A minibinder for a helix-hairpin-helix protein

The binder covers a lysine-rich surface made of two glycine-containing loops and the helices beside them. This surface belongs to a helix-hairpin-helix DNA-binding motif class 1 domain-containing protein from a hydrothermal vent metagenome. All structures and binding outcomes described here are computed predictions, not measurements.

Target sequence, possibly one domain of the protein: MKRMTNVVLSVMMFCVTPLYSGLAWSGPVNINSADALTLAKELTGIGEKKAQAIVRYRDQNGPFTNIEALTNVKGISAKIIEKNKADLNL

Starting design, an 89-residue minibinder: SERELRRERKARINRAGDLLDSLIDLIEERYGVPAEAFMEIEDQFDDEADKISAQEPSLEEADRRLAFLVKKYIPKIITFAIAKAAASA

Predicted structure:
Amino acid sequence: MKRMTNVVLSVMMFCVTPLYSGLAWSGPVNINSADALTLAKELTGIGEKKAQAIVRYRDQNGPFTNIEALTNVKGISAKIIEKNKADLNL
Amino acid sequence: SERELRRERKARINRAGDLLDSLIDLIEERYGVPAEAFMEIEDQFDDEADKISAQEPSLEEADRRLAFLVKKYIPKIITFAIAKAAASA
Repeated sequence: MKRMTNVVLSVMMFCVTPLYSGLAWSGPVNINSADALTLAKELTGIGEKKAQAIVRYRDQNGPFTNIEALTNVKGISAKIIEKNKADLNL
Repeated sequence: SERELRRERKARINRAGDLLDSLIDLIEERYGVPAEAFMEIEDQFDDEADKISAQEPSLEEADRRLAFLVKKYIPKIITFAIAKAAASA
């Protein structure tokens, strides 16, 4: 039933890889430069309290070197990071 | 627009999460249960909120479903906090 859709998605991913870098999309949120309001508005599961904790953490500990380092912020689980991975950038 | 509706649904989910975070902060302050202890419950809330968003409800229906979800999770958090505080005694 959904095999035609899966085939199209597979071909799109396989053939689109070079075009992926040229596609216009809403840019992901930069975790090192975005303010707490932007983080809270653009990410799911991260409200103002957690967004402020992200900003405080990077202010105290320096910029994040990878997206997984967000788990060092109190109250942010790896599951939240995976859910937002496409919307996160350095 | 579809993008704006998605953003507004995210904002409503995040506001609901902030309410639960405020409760968890109060519990930590008053009962000494660390906020990290609630991480699995928060993950469960986030999963259910994502299911609501994935159904692409109207903003009014999203508010209604999220309010119900918050009402479901407040007593779960309180009950868990009481059990954790008692175990630490």

The binder's first helix lies along the target loop L43 to G47 and reaches target K49 and K50. Its second helix faces the target loop V73 to S77 and presents aspartates to target K79 and K83. Each candidate is made from and compared with the baseline, the best design so far.

The first candidate is N14Q+E42L. Binder N14 hydrogen bonds to the backbone of target A40, L43, G45 and I46, and binder E42 forms a salt bridge with target K50. The candidate is predicted to bind worse, so the starting design remains the baseline. No reliable placement on the target emerges. Glutamine may carry its amide too far to fit the loop, and leucine cannot pair with lysine, but the two effects cannot be separated.

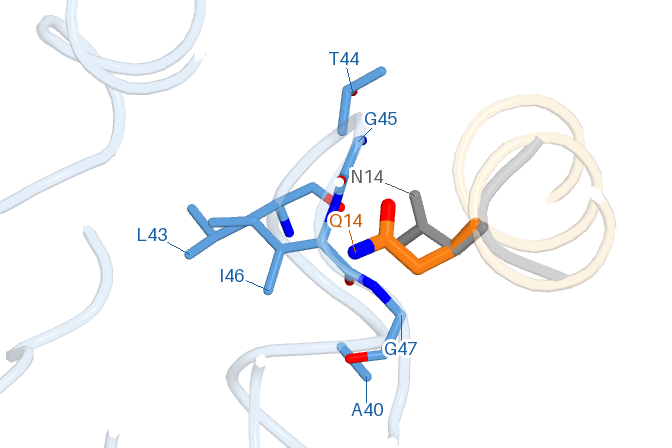
N14Q is overlaid on the baseline pose beside target A40 and L43 to G47, with the old side chain gray, the new one orange and target residues blue. Only one of the repeated predictions is pictured each time, with dashes for its possible hydrogen bonds; a bond that most other predictions lack is treated as absent in the text.

In D21V+E36K, the original binder D21 rests against target K49 and pairs with K50, while binder E36 has no consistent partner. This design is predicted to bind better and becomes the baseline. V21 gives up the salt bridge but stays against target K49, and K36 only grazes target T71. Valine may suit the hydrocarbon stem of the lysine, although neither mutation is tested alone. Elsewhere, binder D46 now meets target I80, and binder D47 gains a salt bridge with target K83.

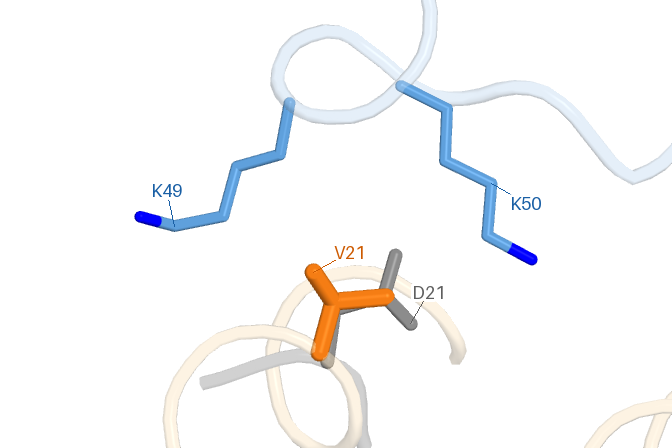
D21V is shown with target K49 and K50.

S22T+M39Y changes a serine that brushes target K49 and a second-helix methionine that lies against target S77. The prediction is for better binding, and both mutations are carried forward. T22 remains peripheral, whereas Y39 spreads across target G75, I76 and S77 and hydrogen bonds to the G75 backbone. Tyrosine is the likelier contributor, since a glycine leaves the loop backbone accessible to a flat ring and its hydroxyl.

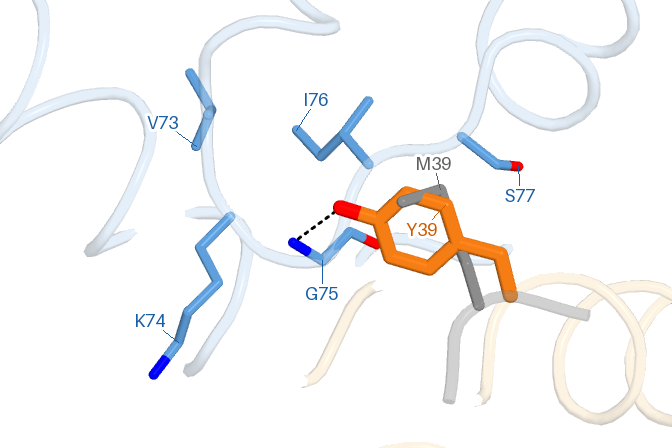
M39Y is shown with the target loop V73 to S77.

Next comes E28Q+Y39F. Binder E28 forms a salt bridge with target K74, and Y39 makes the loop contacts just described. The candidate is predicted to bind worse and is set aside. F39 covers the same residues without the backbone hydrogen bond, Q28 holds target K74 through a hydrogen bond instead of a charge pair, and binder D25 loses its salt bridge with target K49. Any of these polar losses could account for the decline.

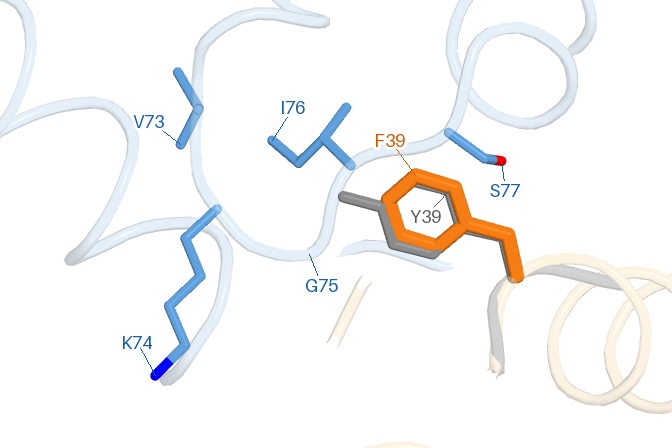
Y39F is shown beside target G75, I76 and S77.

R7Q+D18W alters the first helix, where R7 only skims target S26, K41 and E42. Binder D18 sits against target G47 and K49 and hydrogen bonds to the E48 backbone. Predicted binding is far worse, with no dependable pose, and the baseline stands. Aspartate suits the exposed backbone amides at the start of a helix, here the one beginning at target E48, so its replacement by a bulky ring is the more plausible cause.

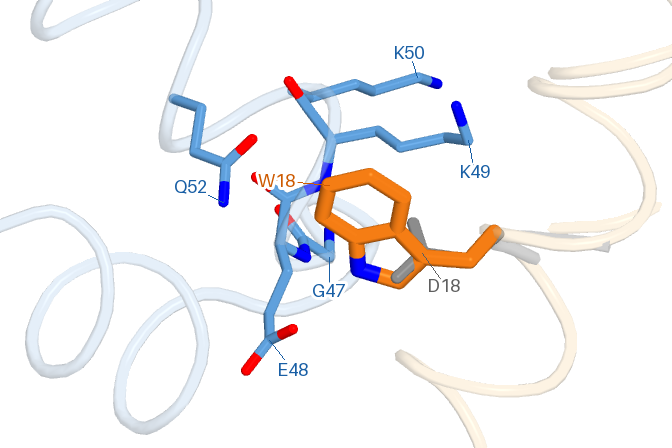
D18W is overlaid on the baseline pose near target G47 to K50 and Q52.

N14F+E42W puts aromatic rings in place of the binder asparagine that bonds to the loop around target G45 and the glutamate that pairs with target K50. It is predicted to bind far worse and is discarded. The binder cannot be positioned with confidence. Neither ring can reproduce the original polar interactions, and their bulk may also hold the helices away from the target.

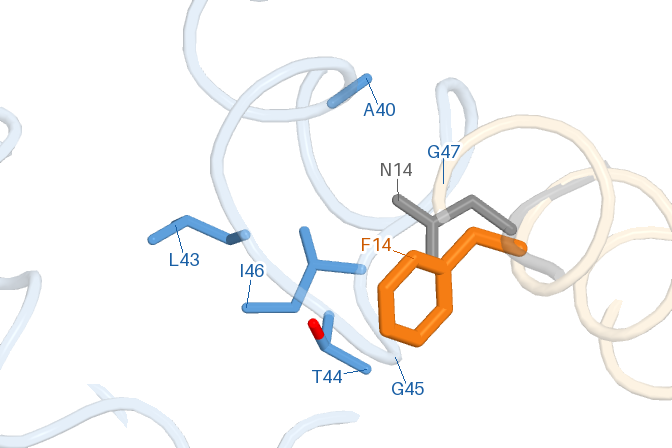
N14F is overlaid on the baseline pose beside target A40 and L43 to G47.

The candidate D18G+Y39V involves both binder helices, where D18 bonds to the backbone of target E48 and Y39 to that of target G75. Far worse binding is predicted, leaving the baseline unchanged, and the bound arrangement is uncertain. Glycine has no side chain to offer and tends to destabilize helices, while valine lacks the reach and hydroxyl of tyrosine. The binder may therefore lose its hold near both loops at once.

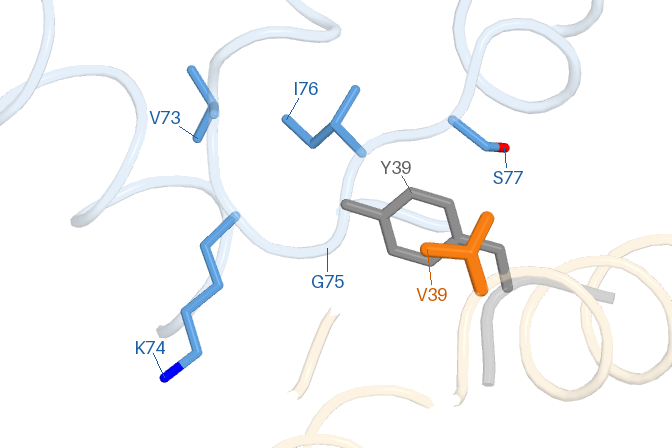
Y39V is shown with target V73 to S77.

V21R+D46E replaces the valine against target K49 and an aspartate that, in this baseline, only lightly touches target G45, I80 and K83. The pair is predicted to bind worse and is not kept. R21 still contacts target K49, and E46 reaches target I80. The contacts show no obvious loss, but a positive arginine beside target K49 and K50 is probably repelled.

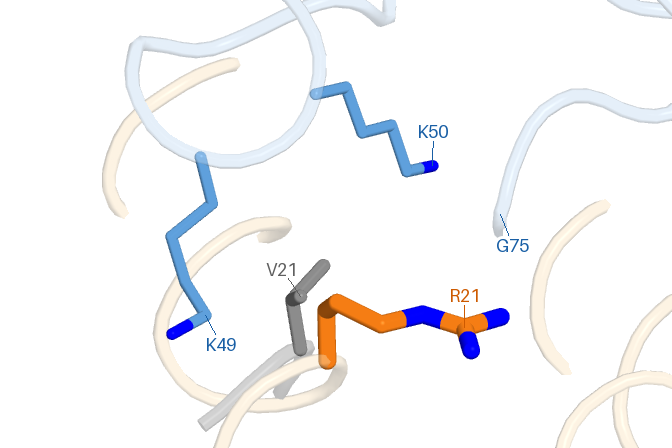
V21R is shown with target K49, K50 and G75.

K10R+N14Y changes neighboring turns of the first helix. Binder K10 hydrogen bonds to the backbone of target E42 and lies along E42 to T44, while binder N14 engages the adjoining loop backbone. This candidate is predicted to bind far worse, yields no trustworthy pose and is dropped. Every candidate that replaces N14 thus loses a defined placement, which suggests that the loop needs a small amide, although each also carries a second mutation.

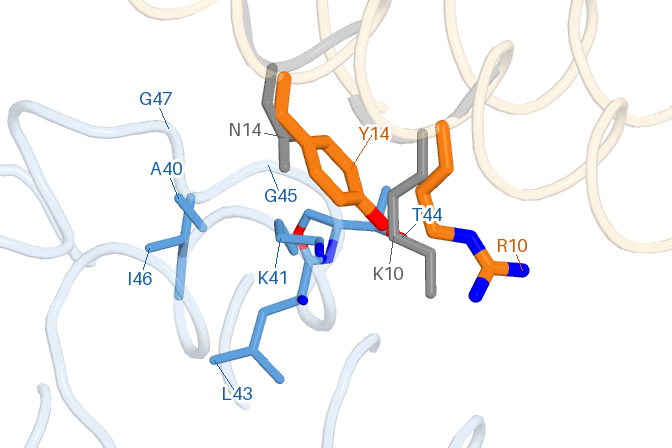
K10R+N14Y is overlaid on the baseline pose near target A40, K41 and L43 to G47.

With E42I+D46L, two acids on the second helix become hydrophobic. Binder E42 pairs with target K50, and D46 sits loosely near target G45, I80 and K83. Binding is predicted to be worse, so the baseline holds. L46 settles against target G45 and I80, but I42 hardly reaches target K50, and binder V21 loses contact with target K49. The added packing apparently does not repay the lost contacts and negative charge.

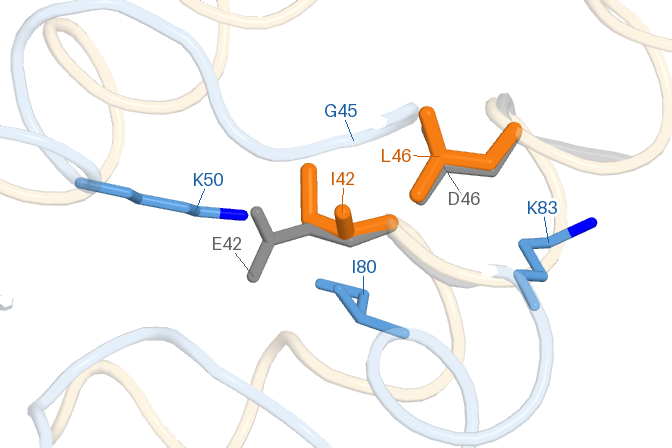
E42I+D46L is shown near target G45, K50, I80 and K83, with the baseline binder overlaid on the new pose.

E42D+D46H changes the same binder residues, the partner of target K50 and the aspartate loosely facing target G45, I80 and K83. The design is predicted to bind better and takes over as the baseline. D42 preserves the salt bridge, while H46 rests on target G45 and makes a hydrogen bond involving backbone with target K83. Binder D18 gains a bond to the target K49 backbone, although binder D25 loses its salt bridge with that lysine. Filling the space at position 46 while retaining an acid at 42 may be what helps.

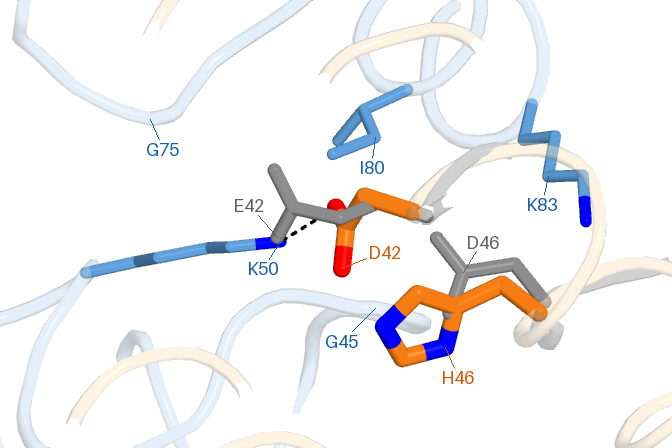
E42D+D46H is shown with target G45, K50, G75, I80 and K83.

Y39W+D43V replaces the tyrosine on target G75 to S77 and an aspartate that hydrogen bonds to target S77 and touches K79. The result is predicted to bind far worse, and neither mutation is retained. W39 still meets target G75 and S77, and V43 meets K79, but the hydrogen bonds at both positions and the I76 contact disappear. Binder D18 and H46 also lose their bonds to target K49 and K83, respectively, and binder A35 leaves target K74. Such scattered losses suggest that the whole binder sits less snugly.

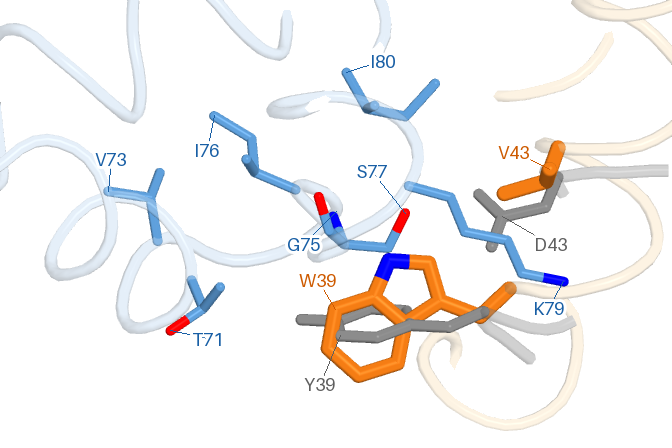
Y39W+D43V is shown with target G75 to S77, K79 and I80.

In A11I+D25Y, the original binder A11 makes no lasting contact, and D25 currently forms a salt bridge with target K74. Better binding is predicted, and both mutations enter the baseline. I11 stays out of the interface, while Y25 lies against target K49, K74 and G75 and hydrogen bonds to the K74 backbone. Binder E28 gains packing with target K74 as binder A35 loses it, and binder H46 trades its bond to target K83 for contact with I80. The tyrosine probably helps by spanning the two halves of the site, though a contribution from I11 cannot be excluded.

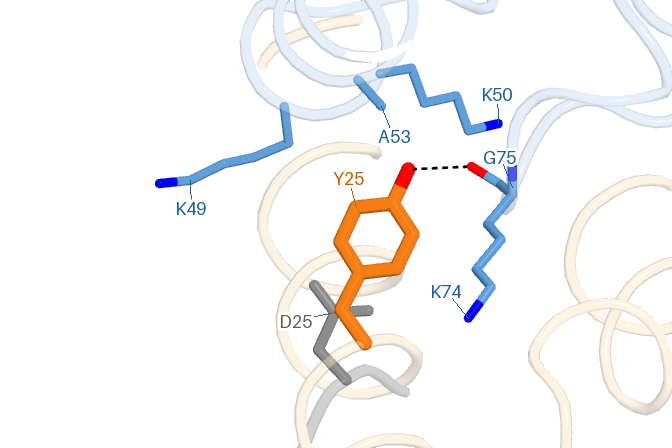
D25Y is shown with target K49, K50, A53, K74 and G75.

R15Q+E29R changes two first-helix residues that have no stable contact with the target. The candidate is predicted to bind about as well as the baseline, which is kept. Neither new side chain engages the target, consistent with positions that matter little to recognition.

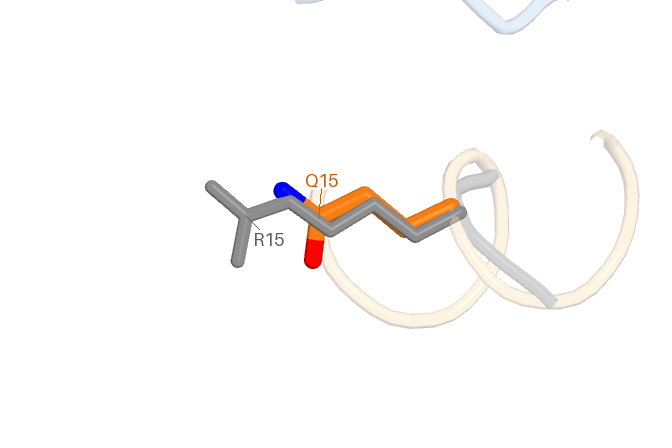
R15Q is shown with no target residue near enough to draw.

K10F+V21I replaces the lysine that bonds to the target E42 backbone and touches T44, along with the valine now against target K49 and K50. It is predicted to bind worse and is passed over. F10 lies along target K41 to T44 without the hydrogen bond, I21 keeps the partners of valine, and binder D18 adds packing with target E48. Broader contact seems a poor substitute for the polar bond, although the larger isoleucine may also carry a cost.

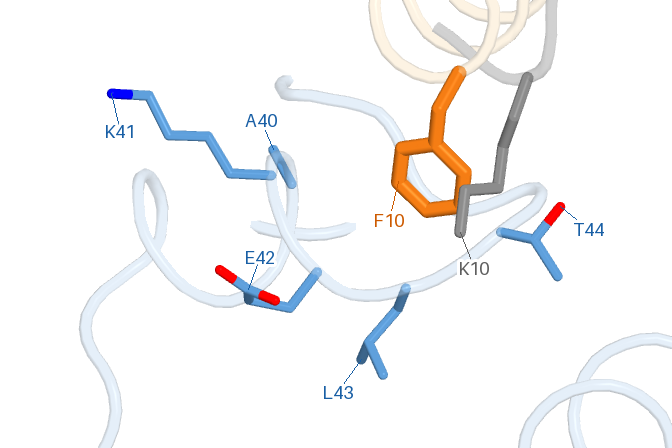
K10F is shown with target A40 to T44.

Y39Q+D47Y changes the tyrosine covering target G75 to S77 and the aspartate that pairs with target K79 and K83. Predicted binding is worse, and the baseline stays. Q39 touches only target S77, and Y47 finds no steady partner. Binder A35 regains target K74 and binder K36 bonds to the target T71 backbone, but binder H46 leaves target I80. The lost ring contacts and salt bridges probably outweigh these gains.

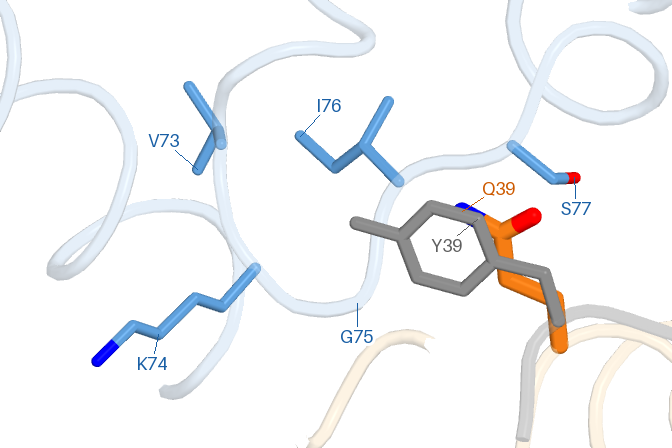
Y39Q is shown with the target loop V73 to S77.

The best design is therefore the baseline established by A11I+D25Y, which carries A11I+D21V+S22T+D25Y+E36K+M39Y+E42D+D46H in all. It is predicted to bind far better than the starting design, and its interface is modelled with confidence.

Final sequence: SERELRRERKIRINRAGDLLVTLIYLIEERYGVPAKAFYEIDDQFHDEADKISAQEPSLEEADRRLAFLVKKYIPKIITFAIAKAAASA

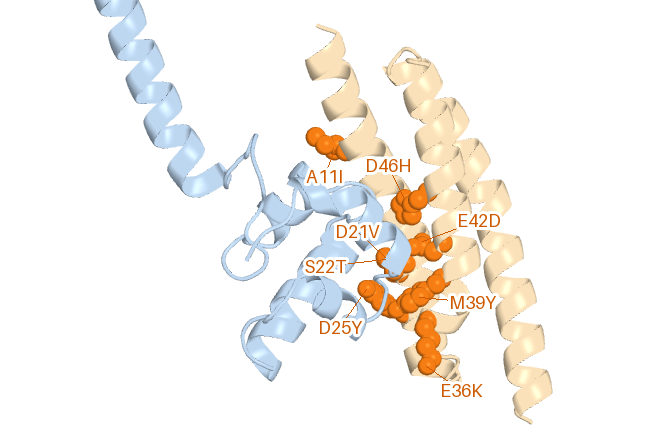
The final complex is shown with the target pale blue, the binder pale orange and side chains that differ from the start as orange spheres.

Because mutations come in pairs, preferences at single positions remain inferences. The predictions favor a binder that hydrogen bonds to the target's exposed backbone, with K10, N14 and D18 along target A40 to K49, and tyrosines at 25 and 39 that both cover and bond to the loop around target G75. They also favor a compact valine at binder position 21 against target K49 and K50, and histidine at 46 against target G45 and I80. Binder acids complete the interface: E28 for target K74, D42 for target K50, D43 for target S77, D47 for target K79 and K83, and D50 for target K83. The predictions disfavor replacing binder N14, D18 or Y39, placing a positive charge at 21, and exchanging hydrogen bonds or salt bridges at 10, 42, 43 or 47 for hydrophobic bulk.